A binder for this site on protein adenylyltransferase had to cover an exposed patch of aromatic and aliphatic side chains while accommodating a border rich in carboxylates, with a lysine and an arginine among them. The starting design was a helical minibinder of 63 residues. All structures and effects on binding described here were computed predictions, presumably reasonable but never measured.

Target sequence: MRTIEDVKSILSRHKEKLRQNYKVKEIGIFGSYARGEQKEISDVDIMVEFEEPVGFGFIHLADFLENLLGVKVDLTTRDAIKPNRWKYIKDDLIYV

Starting binder sequence: NRRERIEQLIEDLIQAFREKVEYRERQRRAGLENDPETRRRVRRYEKFMQYLVNELIEVLEEQ

In silico complex, binder last:
């Protein structure tokens, strides 16, 4: 089973590619993985901020992350998180 | 320019919606309409569309 440390390590090693190929400015992990409460079937909750508009790059990034991590990914942008959700998410969020 | 960005975002939204509908229909024809993976991928398109809507709103507010 993937752990938060596995996810962090893999993302960290690919950070330049994420920036160059997918325009990722910031990337973080939240939810059950960040709290150490994930189960075998759990998706990895990933929050991303892009340095510029990416259009369908969003879908391509989600697919890339699933292939890279070998687990299901739930990709969310920072601006899609409503204020009432953000106050809970930001306490769990682990930036890479 | 601003007009081109708006037009591209609208085109992307229409395309994202079409892809969601086409995917759901393929899954329905295959008997997988209620499969958890089908619902997960549909939700991914919906999150993508939310991202595009937020971008469009931001461009419109730049005025």
């Amino acid at each position: 089973m993937r752990t938060i440390e596995d996810v962090k390590s893999i993302l960290s090693r690919h950070k330049e590619k994420l920036r160059q190929n997918y325009k990722v400015k910031e990337i973080g992990i939240f939810g059950s993985y960040a709290r150490g409460e994930q189960k075998e079937i759990s998706d990895v909750d990933i929050m991303v901020e892009f340095e510029e508009p990416v259009g369908f790059g969003f879908i391509h990034l989600a697919d890339f992350l699933e292939n890279l991590l070998g687990v299901k990914v739930d990709l969310t942008t920072r601006d899609a998180i409503k204020p009432n959700r953000w106050k809970y998410i930001k306490d769990d969020l682990i930036y890479v | 320019n601003r007009r081109e960005r708006i037009e591209q975002l609208i085109e992307d939204l229409i395309q994202a919606f079409r892809e969601k509908v086409e995917y759901r229909e393929r899954q329905r024809r295959a008997g997988l309409e209620n499969d958890p993976e089908t619902r997960r991928r549909v939700r991914r398109y919906e999150k993508f569309m939310q991202y595009l809507v937020n971008e469009l709103i931001e461009v419109l507010e730049e005025q």

In the starting model, the binder's second helix laid Phe48 and Tyr51 on the nonpolar patch and directed Arg40, Arg41, Arg44 and Lys47 toward the acidic border, while its first helix rested against target Phe56. Each variant was made from the best design so far, the incumbent, and replaced it only if predicted to bind better.

With glutamate 55 changed to alanine, predicted affinity was lower than the incumbent's. Binder Glu55, on the second helix, had sat near the like charge of target Asp79, whereas alanine made no lasting contact. Removing a repulsion might have been expected to help, so the contacts did not explain the loss.

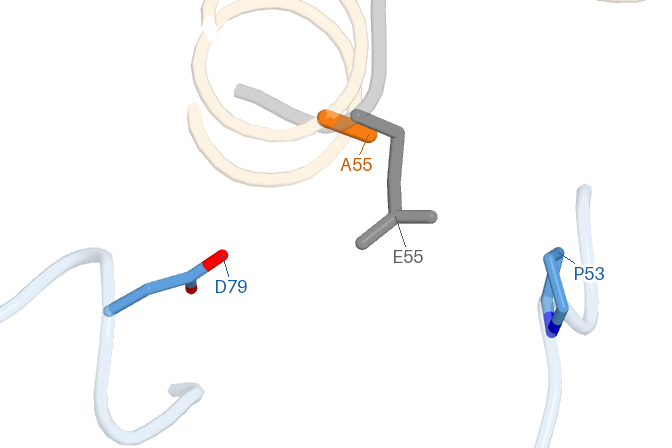
Glutamate 55 to alanine near target Pro53 and Asp79, with the old side chain in gray, the new one in orange and target residues in blue. Dashes in these pictures mark polar contacts in a single prediction; the discussion ignores those that don't recur across predictions.

The pairing of aspartate 12 to tryptophan with arginine 40 to lysine was computed to be unfavorable. On the first helix, tryptophan kept the contact with target Phe56 and extended to Gly55. Binder Arg40 had formed a salt bridge with target Glu66, leaned on Lys72 and hydrogen-bonded to the Val73 backbone; lysine paired with target Asp43 instead. Either substitution could have been responsible.

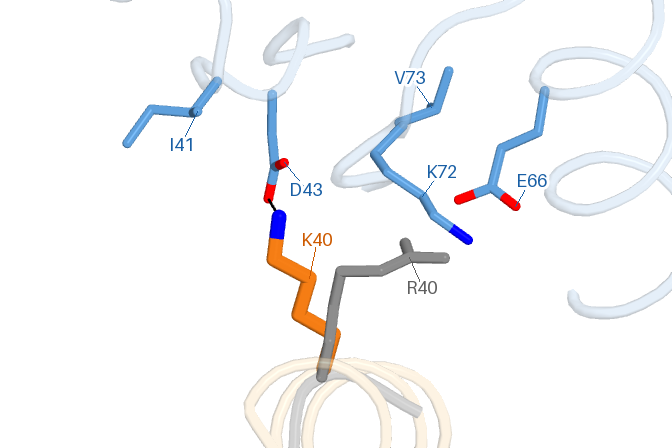
Arginine 40 to lysine, with target Asp43, Glu66, Lys72 and Val73.

The glutamate 37 to aspartate variant came out about even with the incumbent in modelled affinity. Both acids only grazed target Lys72 from the second helix, so shortening the side chain apparently altered little.

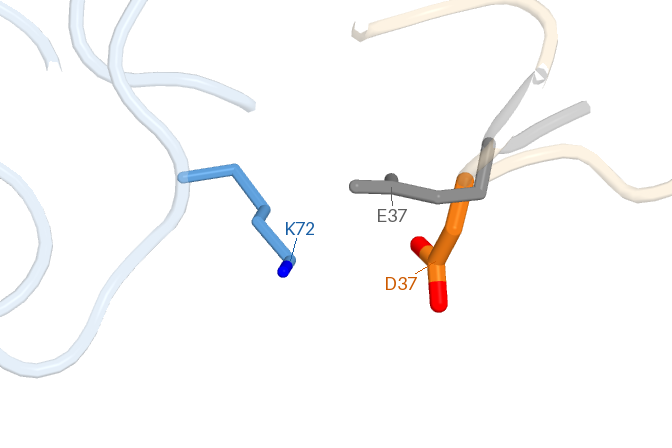
Glutamate 37 to aspartate beside target Lys72.

When introduced together, lysine 20 to tryptophan and threonine 38 to alanine impaired predicted binding. These positions, on the first and second helices respectively, had no persistent contact with the target before or after. The interface therefore offered no explanation.

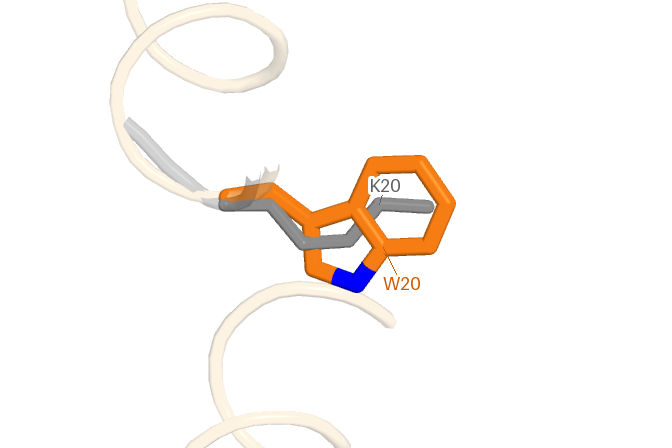
Lysine 20 to tryptophan, with no target residue near enough to be drawn.

Checked in silico, valine 42 to alanine looked essentially neutral. Although it lay on the second helix, neither side chain engaged the target, consistent with a position that could spare some bulk.

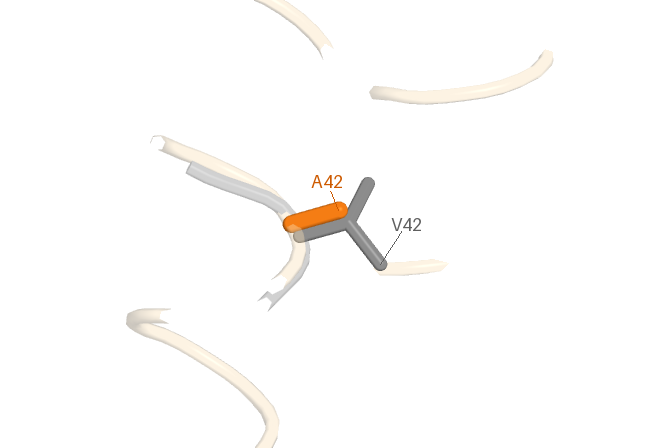
Valine 42 to alanine, with no target residue in range.

Substituting aspartate 12 to glutamate and tyrosine 45 to phenylalanine left a binder expected to be weaker. The longer acid still lay against target Phe56, while position 45 on the second helix, now without its hydroxyl, lost a glancing contact with target Ile59. These small changes did not identify which substitution mattered.

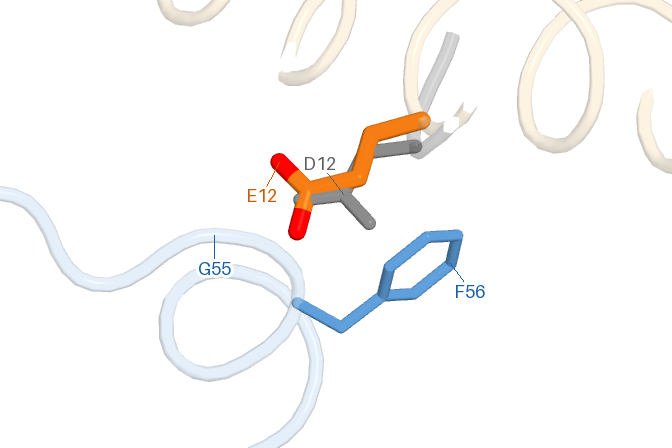
Aspartate 12 to glutamate beside target Gly55 and Phe56.

For glutamate 37 to lysine combined with phenylalanine 48 to aspartate, computed affinity was far lower than the incumbent's. Binder Phe48 had nestled among target Gly55, Phe56, Phe58 and Ile59, and binder Glu37 had brushed target Lys72, but the variant could not be placed reliably on the target. Burying a carboxylate against nonpolar groups is costly and was a plausible cause, although the charge reversal at position 37 could have contributed.

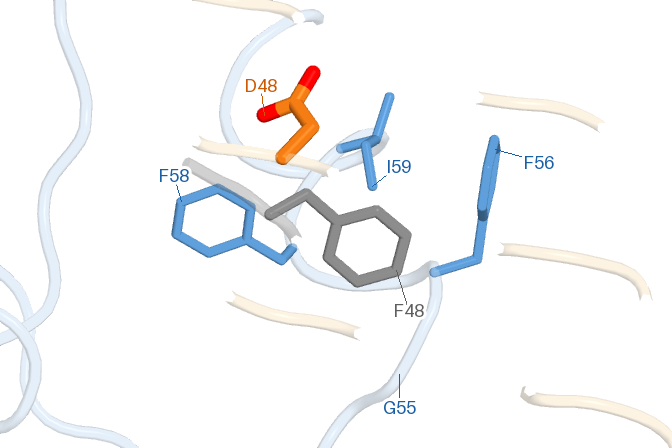
Phenylalanine 48 to aspartate, with target Gly55, Phe56, Phe58 and Ile59.

Phenylalanine 48 to serine, made alone, was predicted to be strongly unfavorable. Serine still reached target Phe58 and Ile59 but no longer Gly55 or Phe56. Binder Ala16, Lys47 and Tyr51 picked up contacts with the patch, while binder Asn54 lost its hydrogen bond to the target Asp79 backbone. A small polar side chain presumably could not replace the surface buried by the ring, even with its neighbors adjusting.

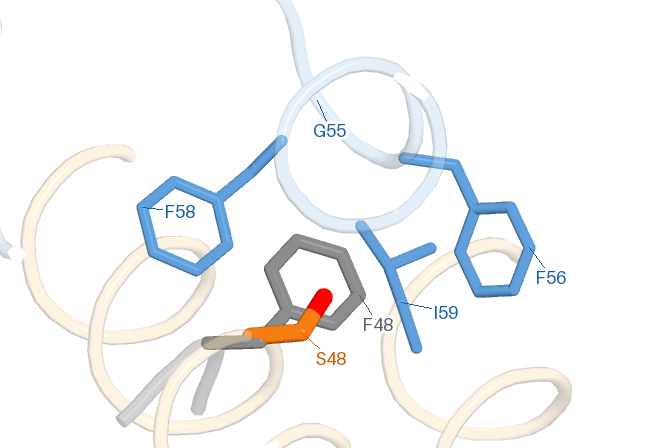
Phenylalanine 48 to serine among target Gly55, Phe56, Phe58 and Ile59.

Set against the incumbent, aspartate 12 to serine with phenylalanine 48 to tryptophan came out far behind in predicted affinity. Binder Ser12 still touched target Phe56, and the indole lay against target Phe56, Phe58 and Ile59 while hydrogen-bonding to the Gly55 backbone. Other contacts appeared, but binder Glu19 came away from target Phe56. The larger ring may have disturbed the fit, though its effect was not isolated.

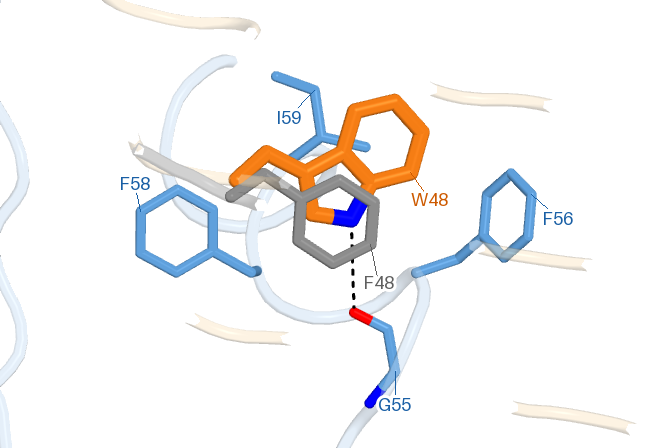
Phenylalanine 48 to tryptophan, with target Gly55, Phe56, Phe58 and Ile59.

Introducing aspartate 12 to leucine and arginine 40 to methionine had little effect on modelled binding. Leucine maintained the contact with target Phe56. Methionine stayed against target Lys72, shedding arginine's repulsion there along with its bonds to target Glu66 and Val73. Those bonds seemed dispensable, or else their loss was offset within the pair.

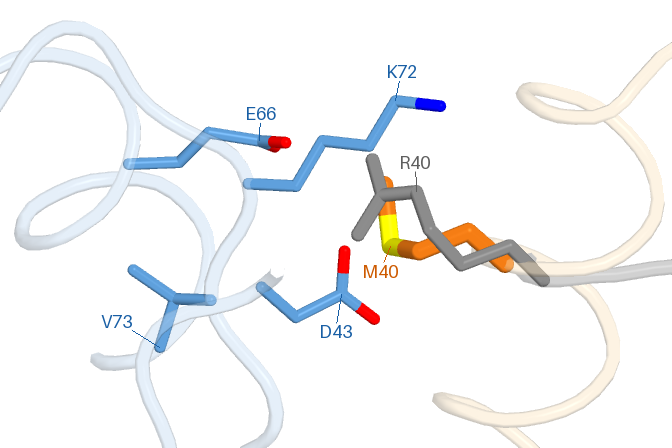
Arginine 40 to methionine near target Asp43, Glu66, Lys72 and Val73.

Assessed computationally, asparagine 54 to alanine looked like an improvement. Binder Asn54, on the second helix, had touched target Asp79 and hydrogen-bonded to its backbone. Alanine gave up that bond but fitted against both Asp79 and Ala80 of the target, and binder Lys47 gained contact with target Phe58. A methyl group is cheaper to remove from water than an amide, and alanine favors helices; either property may have helped. This variant became the incumbent.

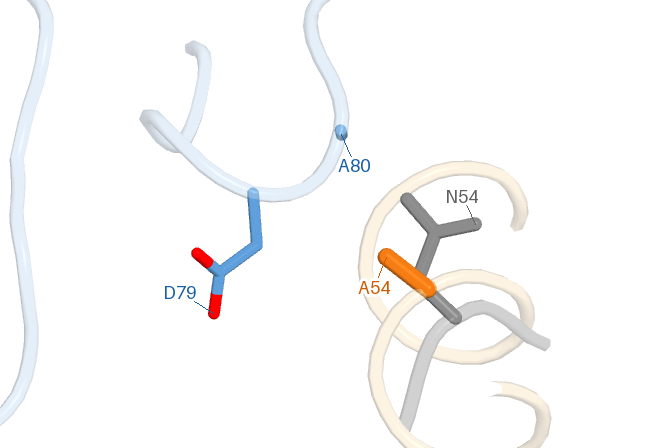
Asparagine 54 to alanine beside target Asp79 and Ala80.

With lysine 47 to arginine and glutamate 55 to leucine swapped in, the design ended up a stronger predicted binder. On the second helix, arginine retained lysine's contact with target Phe58, salt bridge to Asp74 and hydrogen bond to Thr76, despite approaching the positive charge of target Arg85. Leucine removed the acid near target Asp79 and lightly touched that residue and target Pro53. Since alanine at position 55 had fared worse, charge removal alone seemed an insufficient explanation. The guanidinium group, leucine's bulk or both may have contributed, and both substitutions joined Ala54 in the incumbent.

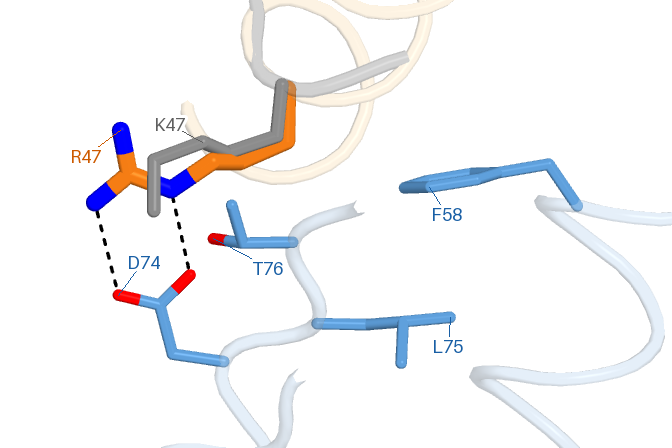
Lysine 47 to arginine, with target Phe58, Asp74, Leu75 and Thr76.

The aspartate 35 to asparagine variant seemed, by calculation, to have much the same affinity as the incumbent. This binder loop position held no stable contact with the target in either form, so its charge apparently mattered little.

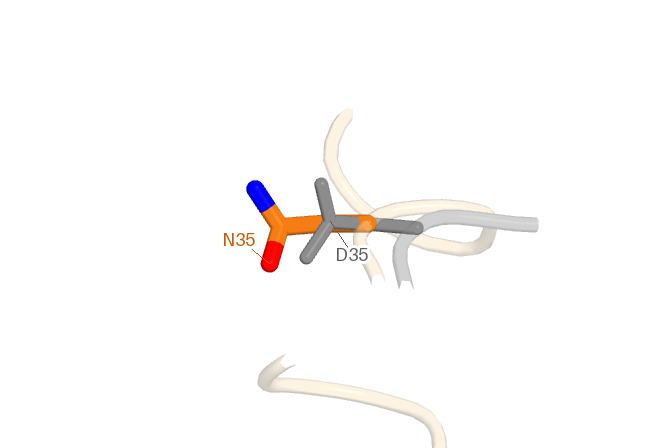
Aspartate 35 to asparagine, with no target residue close enough to show.

Asparagine 1 to serine together with arginine 41 to leucine was predicted to have no appreciable effect. The binder's first residue remained uninvolved, while leucine abolished the salt bridge from position 41 to target Asp63. That bridge may have been redundant, as binder Arg44 also paired with the same carboxylate.

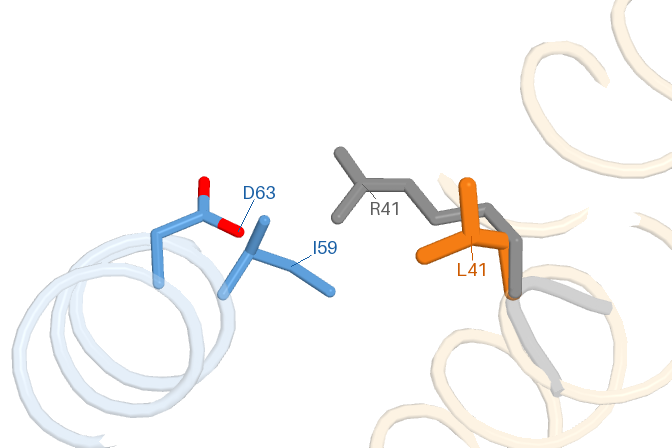
Arginine 41 to leucine near target Ile59 and Asp63.

Phenylalanine 17 to histidine came out roughly level with the incumbent in computed affinity. Neither ring, on the first helix, made sustained contact with the target, which probably explained the tolerance of a more polar side chain.

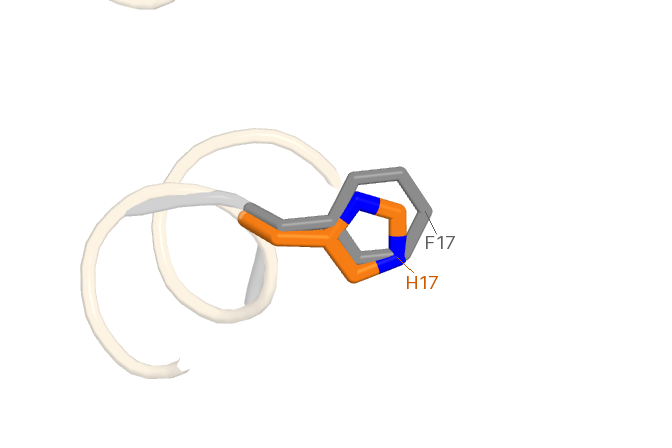
Phenylalanine 17 to histidine, with no target residue within drawing distance.

When placed in this binder, glutamate 61 to alanine left expected binding about the same. The position lay near the end of the second helix, and neither the acid nor the methyl group had a regular partner on the target.

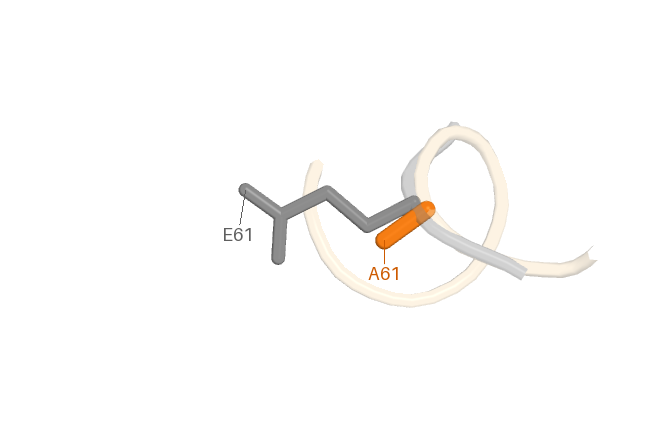
Glutamate 61 to alanine, with no target residue nearby to draw.

Examined in silico, arginine 40 to tryptophan with arginine 47 to methionine looked like a step down. In the incumbent, binder Arg40 merely lay against the like-charged target Lys72; tryptophan spread over target Asp43, Lys72, Val73 and Asp74 and hydrogen-bonded to Glu66. Methionine touched target Phe58 and Thr76 but formed neither the salt bridge to Asp74 nor the hydrogen bond to Thr76. Losing these polar interactions may have outweighed the added packing, although the tryptophan could itself have been harmful.

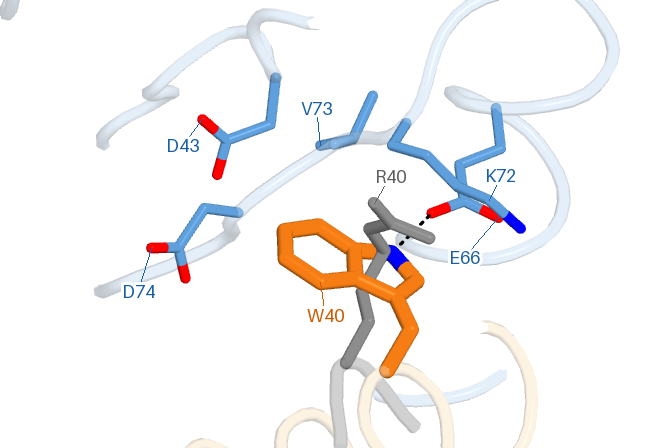
Arginine 40 to tryptophan among target Asp43, Glu66, Lys72, Val73 and Asp74.

Changing alanine 16 to isoleucine produced a much weaker binder in the prediction. Binder Ala16, on the first helix, had only skimmed target Phe56. Isoleucine pressed against that ring, but binder Gln15 and Glu19 lost their hold on it. Farther off, binder Leu55 settled on target Pro53, and binder Glu37 lost a salt bridge that it made to target Lys72 in the incumbent. The branched side chain probably acted as a wedge where there was little room.

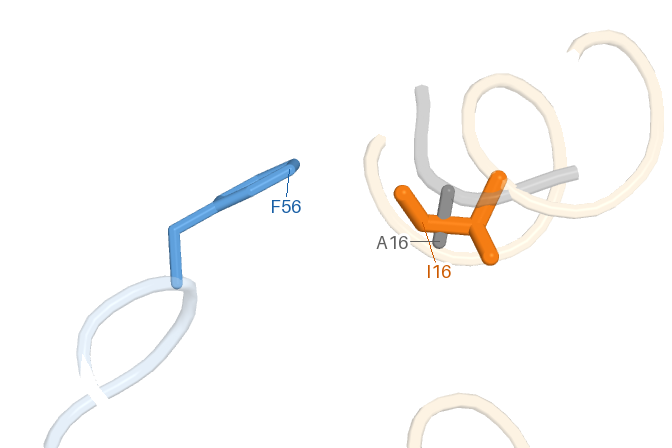
Alanine 16 to isoleucine beside target Phe56.

For phenylalanine 48 to tyrosine, modelled affinity was far below the incumbent's. Tyrosine preserved the contacts with target Gly55, Phe56, Phe58 and Ile59 and added a hydrogen bond to the Phe56 backbone, yet binder Asp12, Gln15 and Glu19 all parted from that target residue. Accommodating the hydroxyl apparently disrupted the packing of the first helix. As with tryptophan, a new hydrogen bond accompanied a large predicted loss.

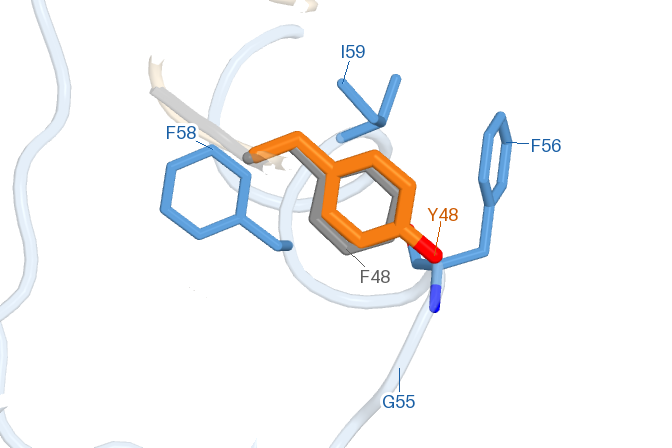
Phenylalanine 48 to tyrosine, with target Gly55, Phe56, Phe58 and Ile59.

The best design overall carried asparagine 54 to alanine, lysine 47 to arginine and glutamate 55 to leucine. It was predicted to bind far better than the starting design, and its interface was modelled with confidence.

Final binder sequence: NRRERIEQLIEDLIQAFREKVEYRERQRRAGLENDPETRRRVRRYERFMQYLVALLIEVLEEQ

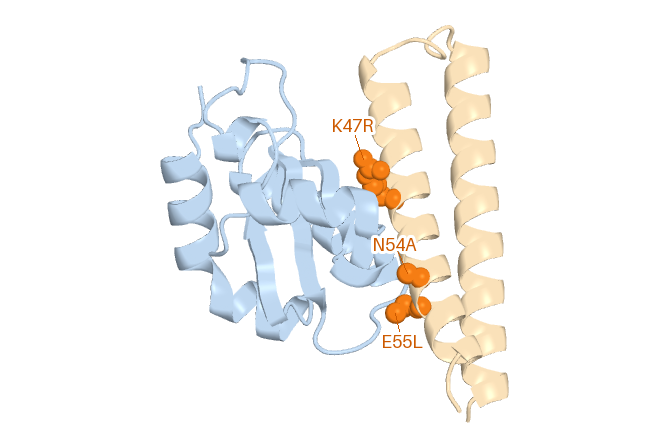
The final complex, with the target in pale blue, the binder in pale orange and the side chains that differ from the start as orange spheres.

Taken together, the predictions favored a closely fitted aromatic center bordered by basic residues. Binder position 48 called for phenylalanine against target Gly55, Phe56, Phe58 and Ile59, since every variant with a smaller, charged or larger residue there fared far worse. Binder Tyr51 covered target Phe50, Val54, Phe58 and Thr77, and binder Arg44 bridged target Asp63 and Glu66, although neither was varied. On the first helix, a small residue at position 16 appeared to let binder Asp12, Gln15 and Glu19 gather around target Phe56.

At the border, the predictions favored alanine at binder position 54, facing target Asp79 and Ala80, and the combination of leucine at 55 with arginine at 47, the latter bonded to target Asp74 and Thr76. Salt bridges from binder positions 40 and 41 seemed more negotiable. The changes to avoid were replacing binder Phe48, even to gain a hydrogen bond, adding branched bulk at position 16, trimming position 55 to alanine and, less certainly, removing the positive charge at position 47.